# Fitting a minibinder to ribosomal protein uL29

The starting design is an 83-residue helical minibinder that lies along a helix of its target, the archaeal large ribosomal subunit protein uL29. All structures and binding effects here come from computation, not measurement.

Target: MAILTADEIRDMDKSELKERKTDLQKELVQEKGQIEVGGFTDNPGRIKEMKKTIARIKTVLNEQNSQ

Starting binder: SMSIEELIEQIKDKFMSVASTKDLDPSGIYIKEALILLAQVLEKQKEAGEGKLSKELRALIAETKIRVESLAATHAEVIADRD

The predicted pose of the binder on its target:
């Protein structure tokens, strides 16, 4: 399941997108640290989904900055 | 002086510190400390003569190096992307 859909991201304003990107970046590092402690995770695809969601947010933010 | 095994345990403590904080700047400090500890592990391995350590300990060192570097790379990527 995607953390945020493309439709949800498009409906957010710039401030919301920046806040969500920051939260995901913090979570990404925290989750990576947890993996390196023990190597176990209940959701092995979560890092990948967080990275994808961050990339989608960046694309939308870049489009907004171009306008 | 600390053994290689003790240094690796301290590196694991830094991973736990990263896992328990939600702030990128403190996590960077913990990761920097892990990198300093890793440098000490690698120096001790070199001083011992790499062929003198057990196969198991050499594998643990190599694995630890990969883990520290992977976490550091993830953090650096995130910091580079922070605006």
């Amino acid at each position: 399941m995607a953390i945020l859909t493309a439709d949800e991201i498009r409906d957010m304003d710039k401030s919301e997108l920046k806040e969500r990107k920051t939260d995901l970046q913090k979570e990404l590092v925290q989750e990576k640290g947890q993996i390196e402690v023990g190597g176990f995770t209940d959701n092995p695809g979560r890092i990948k989904e967080m990275k994808k969601t961050i990339a989608r947010i960046k694309t939308v933010l870049n489009e907004q900055n171009s306008q | 002086s600390m053994s290689i095994e003790e240094l690796i345990e301290q590196i694991k403590d830094k991973f736990m510190s990263v896992a328990s904080t939600k702030d990128l700047d403190p996590s960077g400090i913990y990761i920097k400390e892990a990198l300093i500890l890793l440098a000490q592990v690698l120096e001790k391995q070199k001083e011992a003569g790499e062929g003198k350590l057990s196969k198991e300990l050499r594998a643990l060192i190599a694995e630890t190096k990969i883990r520290v570097e992977s976490l550091a790379a993830t953090h650096a990527e995130v910091i580079a992307d922070r605006d």

Binder helices 1 and 3 cover the target's V29, G33 and V37, while charged binder residues reach the target's K21, K26, E27, E36 and K58. Each step changes the reference, meaning the best design so far. Residues belong to the binder unless marked as the target's.

## Across the contact face

Q: F15 rests against target E36 and V37, and L24 against target K26 and V29, while S27 and R82 only graze the target. Would F15Y, L24P, S27A and R82L be a setback?

A: Yes, predicted binding worsens greatly. Y15 shifts to target G33 and F40, L82 meets target T22, P24 and H75 lose target V29, and M16 loses target V37. Weaker hydrophobic packing is a plausible cause, though no single change can be blamed.

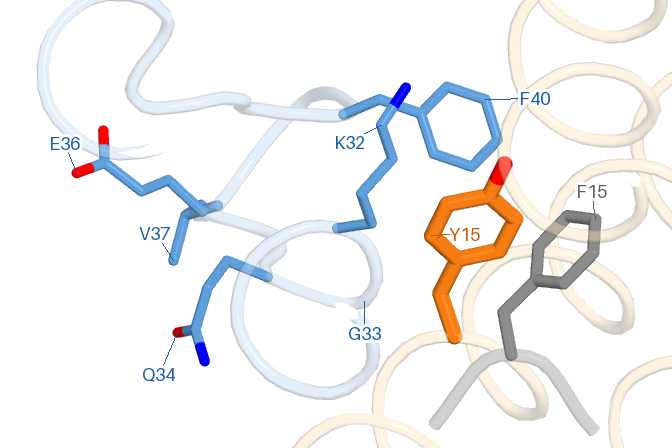
F15Y near target G33, E36, V37 and F40, with the old side chain gray, the new one orange and target residues blue. Here and below, any dashes link polar atoms that lie close in one sampled model; some don't hold up in repeat predictions, and the text doesn't count them.

Q: K22, in the loop after helix 1, forms a salt bridge with target E27. Would you expect K22S to destabilise the complex?

A: No, predicted stability stays about the same. Serine only brushes target K26 and Q30, so the bridge probably contributes little.

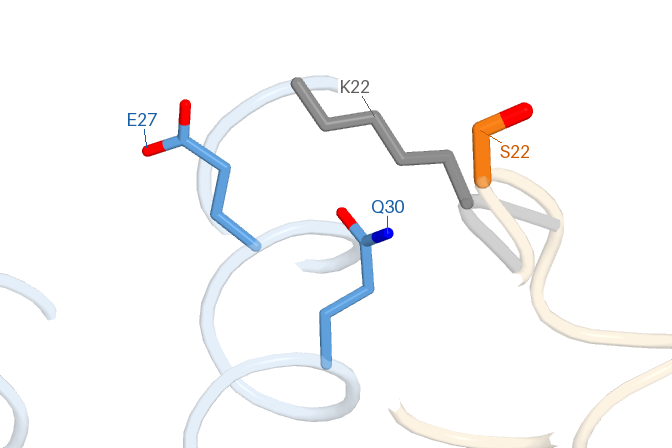
K22S beside target E27 and Q30.

Q: T74, on helix 3, lies against target L28 and K32. Does T74L leave the target bound more firmly?

A: Yes, the prediction is firmer binding, and this becomes the reference. L74 keeps the same partners, and D83 gains a salt bridge to target K21. Leucine probably suits the nonpolar surface of target L28 and the K32 stalk better than polar threonine, and it also favors a helix.

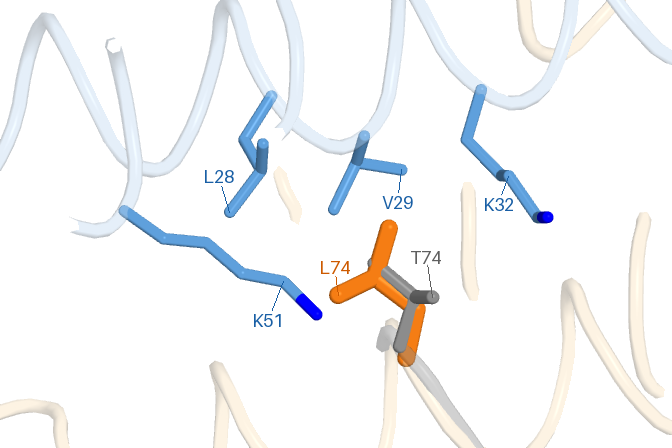
T74L among target L28, V29, K32 and K51.

## The rim near target E36 and the loop after helix 1

Q: F15 covers target E36 and V37, R67 pairs with target E36, S70 hydrogen-bonds to target K32, and R82 grazes target Q25. Do F15L, R67K, S70R and R82L damage the interface?

A: Yes, predicted binding suffers. L15 and R70 make only glancing contact, and K67 has a hydrogen bond to the target E36 backbone in place of the salt bridge. Thinner packing at 15 or the lost S70 bond may contribute.

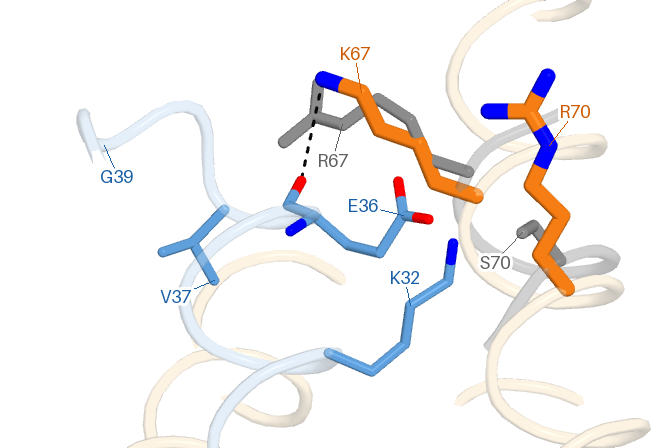
R67K and S70R near target K32, E36 and V37.

Q: In the current reference, K22 only brushes target K26 and Q30. What does K22S do to complex formation here?

A: It is predicted to be essentially unaffected. Serine skims the same residues, again suggesting little need for lysine. The reference keeps K22.

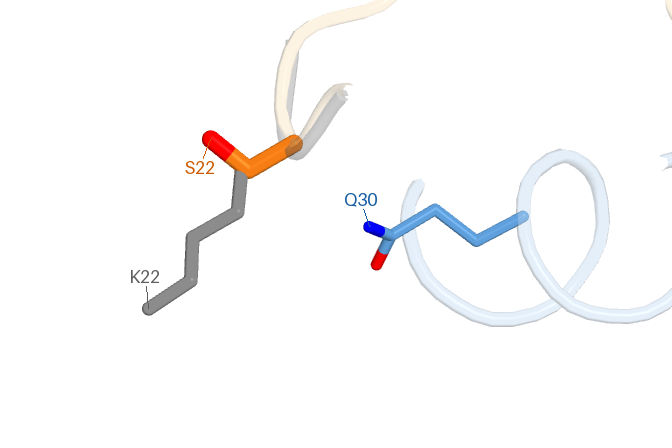
K22S beside target Q30.

Q: L24 contacts target Q25, K26 and V29, S70 bonds to target K32, and K22 and E77 are peripheral. Would K22V, L24Q, S70A and E77Y be a step backward?

A: Yes, a large one in the prediction, with no reliable placement of the binder. Polar glutamine beside target V29 and the missing S70 hydroxyl are both suspects.

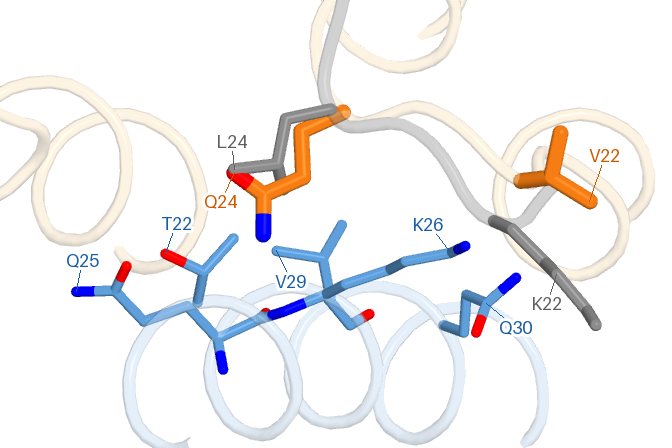
L24Q and K22V near target Q25, K26, V29 and Q30.

Q: F15, L24 and L74 cover target V37, V29 and L28 respectively, with K22 at the edge. Would you expect F15R, K22E, L24F and L74E to destabilise the complex?

A: Yes, it is predicted to be far less stable, with no dependable binding geometry. Charges at 15 and 74 would be costly to bury, though these changes are not tested separately.

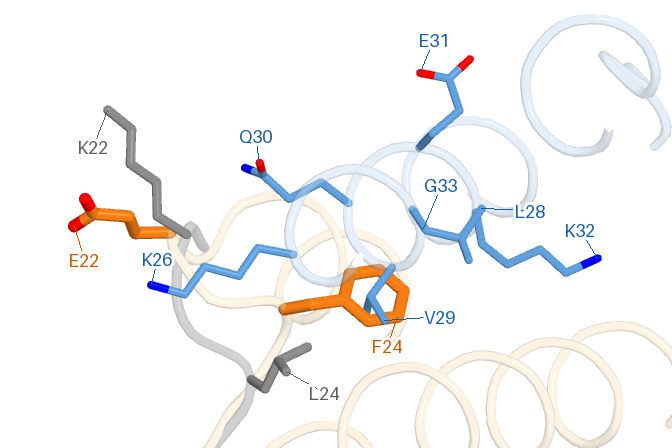
L24F and K22E laid onto the earlier design's pose, near target K26, V29 and Q30.

## Helix 3 and its neighbours

Q: D81 hydrogen-bonds to target K21 and Q25 and forms a salt bridge with target K58. Does D81E hold the target more firmly?

A: No, less firmly in the model. E81 keeps the bridge and the backbone bond to target K21 but loses target Q25, and D83 loses its salt bridge. The charge is unchanged, so the extra length probably misplaces the carboxylate.

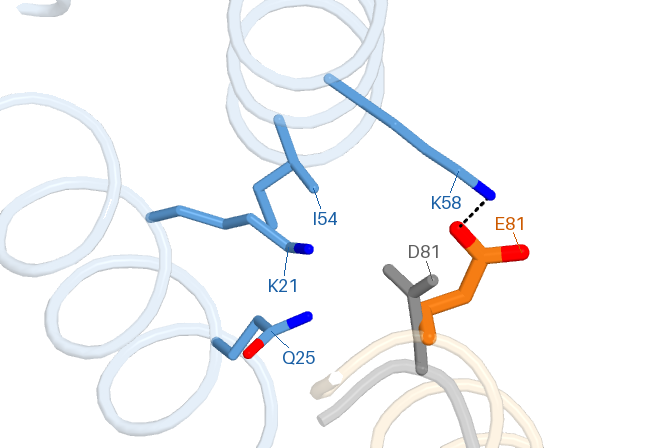
D81E among target K21, Q25, I54 and K58.

Q: R67 leans on target E36 and pairs with its charge. Does R67G damage the interface?

A: No, predicted binding holds roughly level. Glycine hardly reaches target E36, and the L71 contact with target G33 and the D83 bridge also disappear. The contacts do not explain this tolerance. The reference stays.

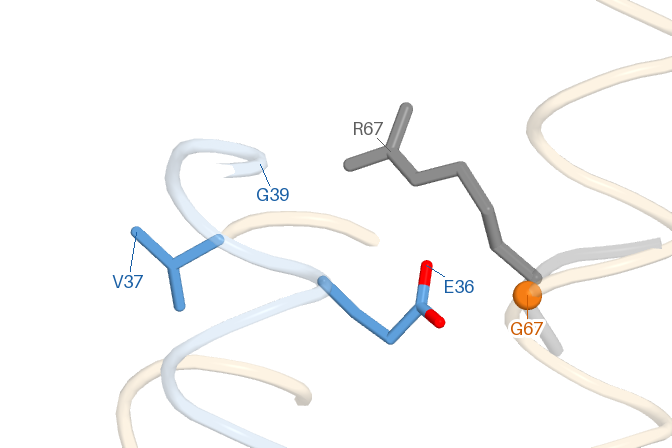
R67G near target E36, V37 and G39.

Q: V18 meets target V29 and G33, A19 target Q30 and Q34, and L74 target L28 and K32, while K22 is marginal. How do V18H, A19T, K22E and L74M affect complex formation?

A: It is predicted to be strongly disfavored, and the binder finds no convincing position. Larger residues at 18 and 19 may crowd the target helix.

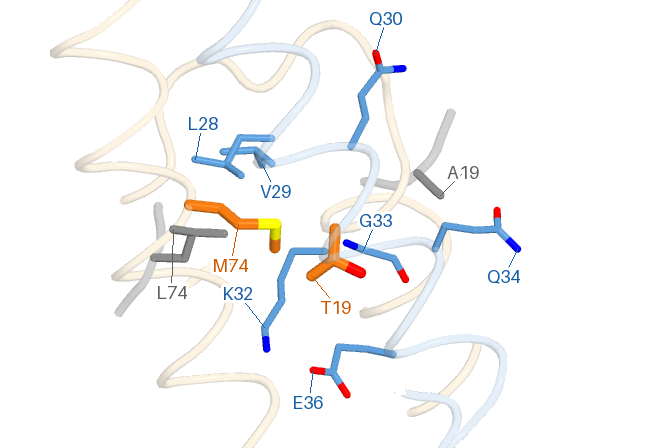
L74M and A19T laid onto the earlier design's pose, near target L28, Q30, K32 and Q34.

Q: I66, on helix 3, has no steady target contact. Would I66R set the binder back?

A: No, the prediction is closer to standing still. R66 gains a salt bridge to target E36 while D83 loses its own. With R67 already paired there, another arginine may add little. The reference keeps I66.

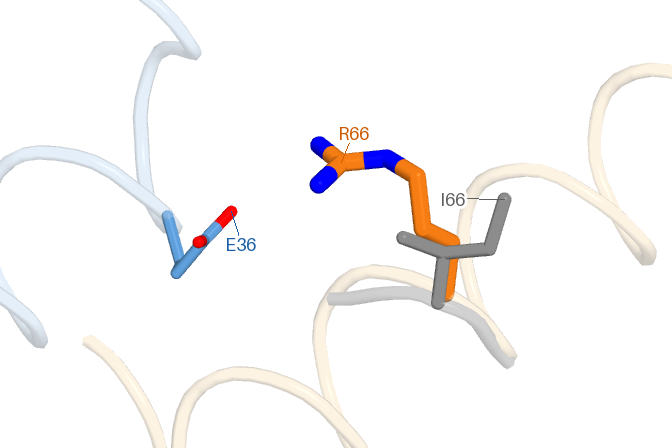
I66R beside target E36.

## Around target V29, G33 and E36

Q: V18, on helix 1, sits against target V29 and G33. Would you expect V18L to destabilise the complex?

A: Yes, severely in the prediction, leaving no trustworthy bound arrangement. Glycine lets a neighbouring helix come very close, so a longer side chain probably has no room. The earlier variant with H18 fits this reading.

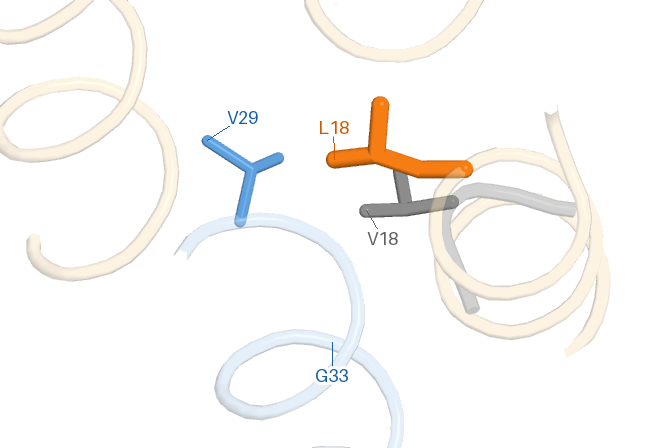
V18L against target V29 and G33.

Q: M16 touches target V37, the T21 backbone bonds to target Q30, L71 covers target K32 and G33, and D81 engages target K21, Q25 and K58. Do M16W, T21L, L71Y and D81S give a firmer hold?

A: No, the predicted hold is far weaker and the placement uncertain. Tyrosine may be too bulky over target G33, and serine lacks the charge to pair with target K58.

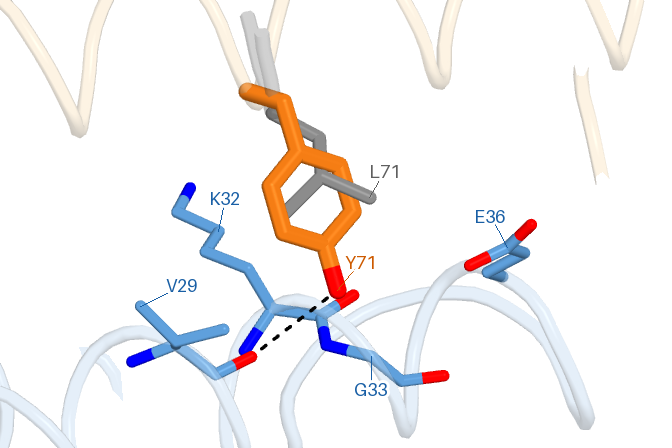
L71Y near target V29, K32, G33 and E36.

Q: F15 meets target E36 and V37, A19 target Q30 and Q34, and S70 target K32, while E63 has no steady contact. Do F15L, A19L, E63I and S70K harm the interface?

A: Yes, predicted binding suffers badly, with no well-defined complex. L19 may be too large and K70 may repel target K32, but their effects cannot be separated.

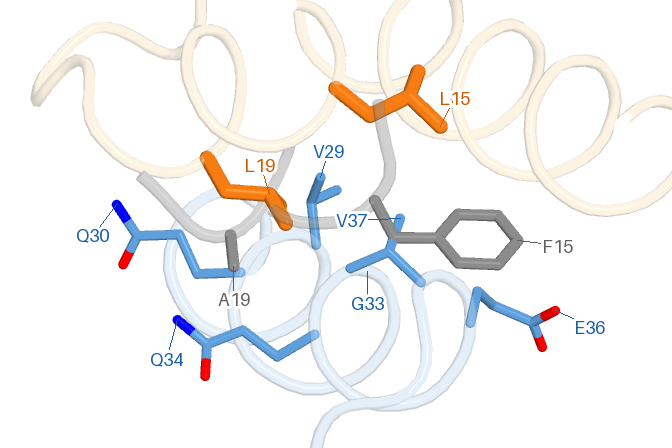
A19L and F15L near target Q30, Q34, E36 and V37.

Q: L71, L74 and H75 together cover target L28, V29, K32 and G33, with K22 off to the side. What do K22N, L71T, L74I and H75S mean for complex formation?

A: It is predicted to be heavily disfavored, and no credible pose emerges. Smaller, polar residues at 71 and 75 probably strip away packing.

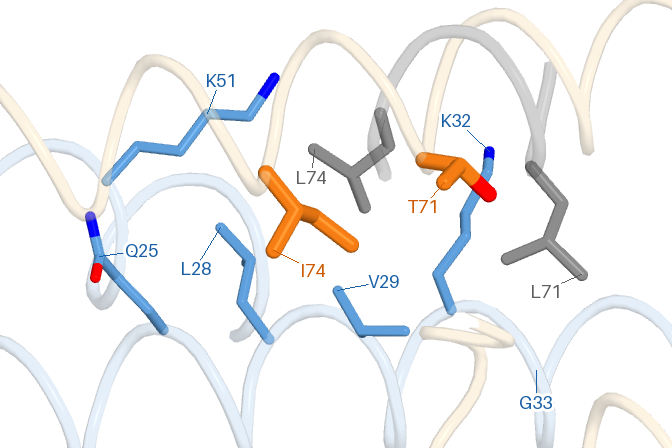
L71T and L74I laid onto the earlier design's pose, near target L28, V29, K32 and G33.

Q: L71 lies across target K32 and G33. Would L71I be a step backward?

A: No, predicted binding is about level. I71 keeps target K32 and gives up G33, which A19 now touches. A similarly sized hydrophobic residue seems to suffice. The reference keeps L71.

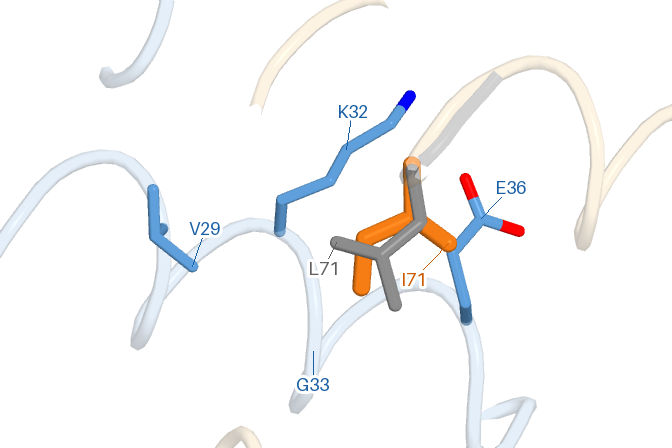
L71I near target K32, G33 and E36.

Q: F15 rests on target E36 and V37. Would you expect F15I to destabilise the complex?

A: No, predicted stability hardly moves. I15 keeps both partners and adds target G33, although V18 loses its packing. The ring appears dispensable if the patch stays covered. The reference keeps F15.

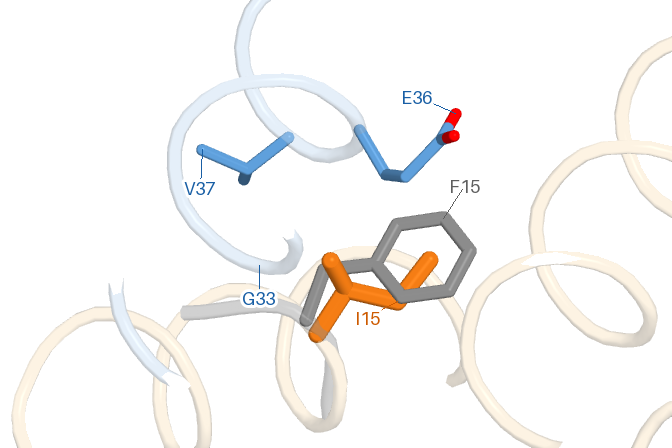
F15I against target G33, E36 and V37.

Q: K22 skims target K26 and Q30, P26 and I66 have no steady contact, and R67 pairs with target E36. Do K22S, P26V, I66R and R67G leave the target bound more firmly?

A: Yes, more firmly in the model, making this the reference. R66 takes over the bridge to target E36 despite lying near the like-charged target K32, and K12 gains a hydrogen bond to the target E36 backbone. D23 loses its bridge to target K26. Three of these changes were neutral alone, and V26 has no steady target contact, so the gain could come from P26V indirectly or from the combination.

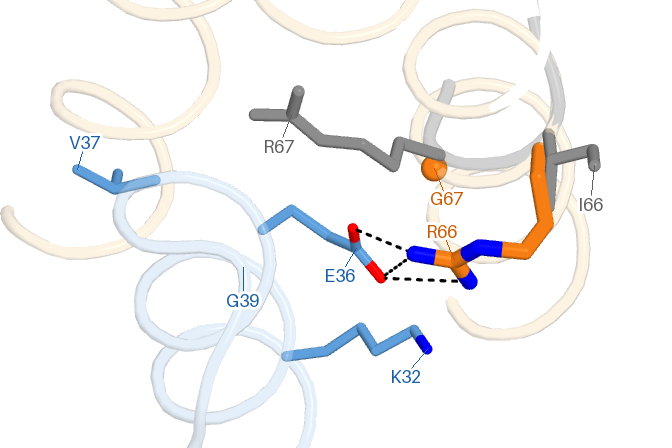
R67G and I66R near target K32, E36 and V37.

## What this target wants

The best design carries K22S, P26V, I66R, R67G and T74L. It is predicted to bind far better than the start, with a confidently modelled interface.

Final binder: SMSIEELIEQIKDKFMSVASTSDLDVSGIYIKEALILLAQVLEKQKEAGEGKLSKELRALIAETKRGVESLAALHAEVIADRD

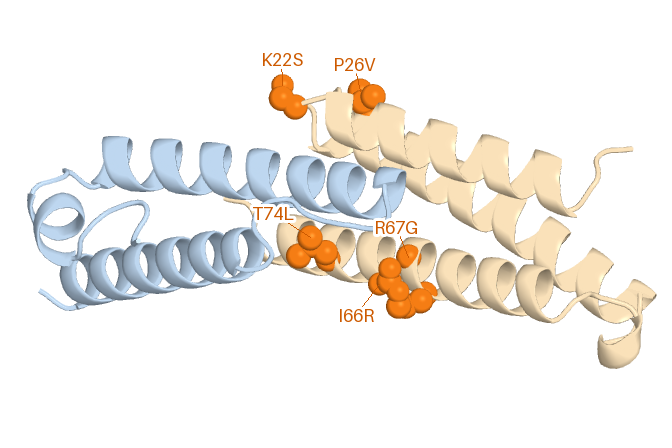
The final complex, with the target pale blue, the binder pale orange and side chains that differ from the start as orange spheres.

The predictions favor hydrophobic cover along the target helix: leucine at 74 against target L28 and K32, leucine or isoleucine at 71, and phenylalanine or isoleucine at 15 over target V37. M16, L24 and V78 complete that surface. Position 18 favors valine over leucine, and A19 probably needs to stay small too.

At the edges, the predictions favor aspartate at 81, facing target K21, Q25 and K58. The best design also keeps S70 bonded to target K32 and an arginine beside target E36, although that salt bridge alone seems dispensable. Position 22 accepts lysine or serine.

Avoid lengthening the side chains at 18 and 81. Bulk near target G33 and polar or charged replacements on the hydrophobic face also look risky, though that evidence comes mostly from combined changes.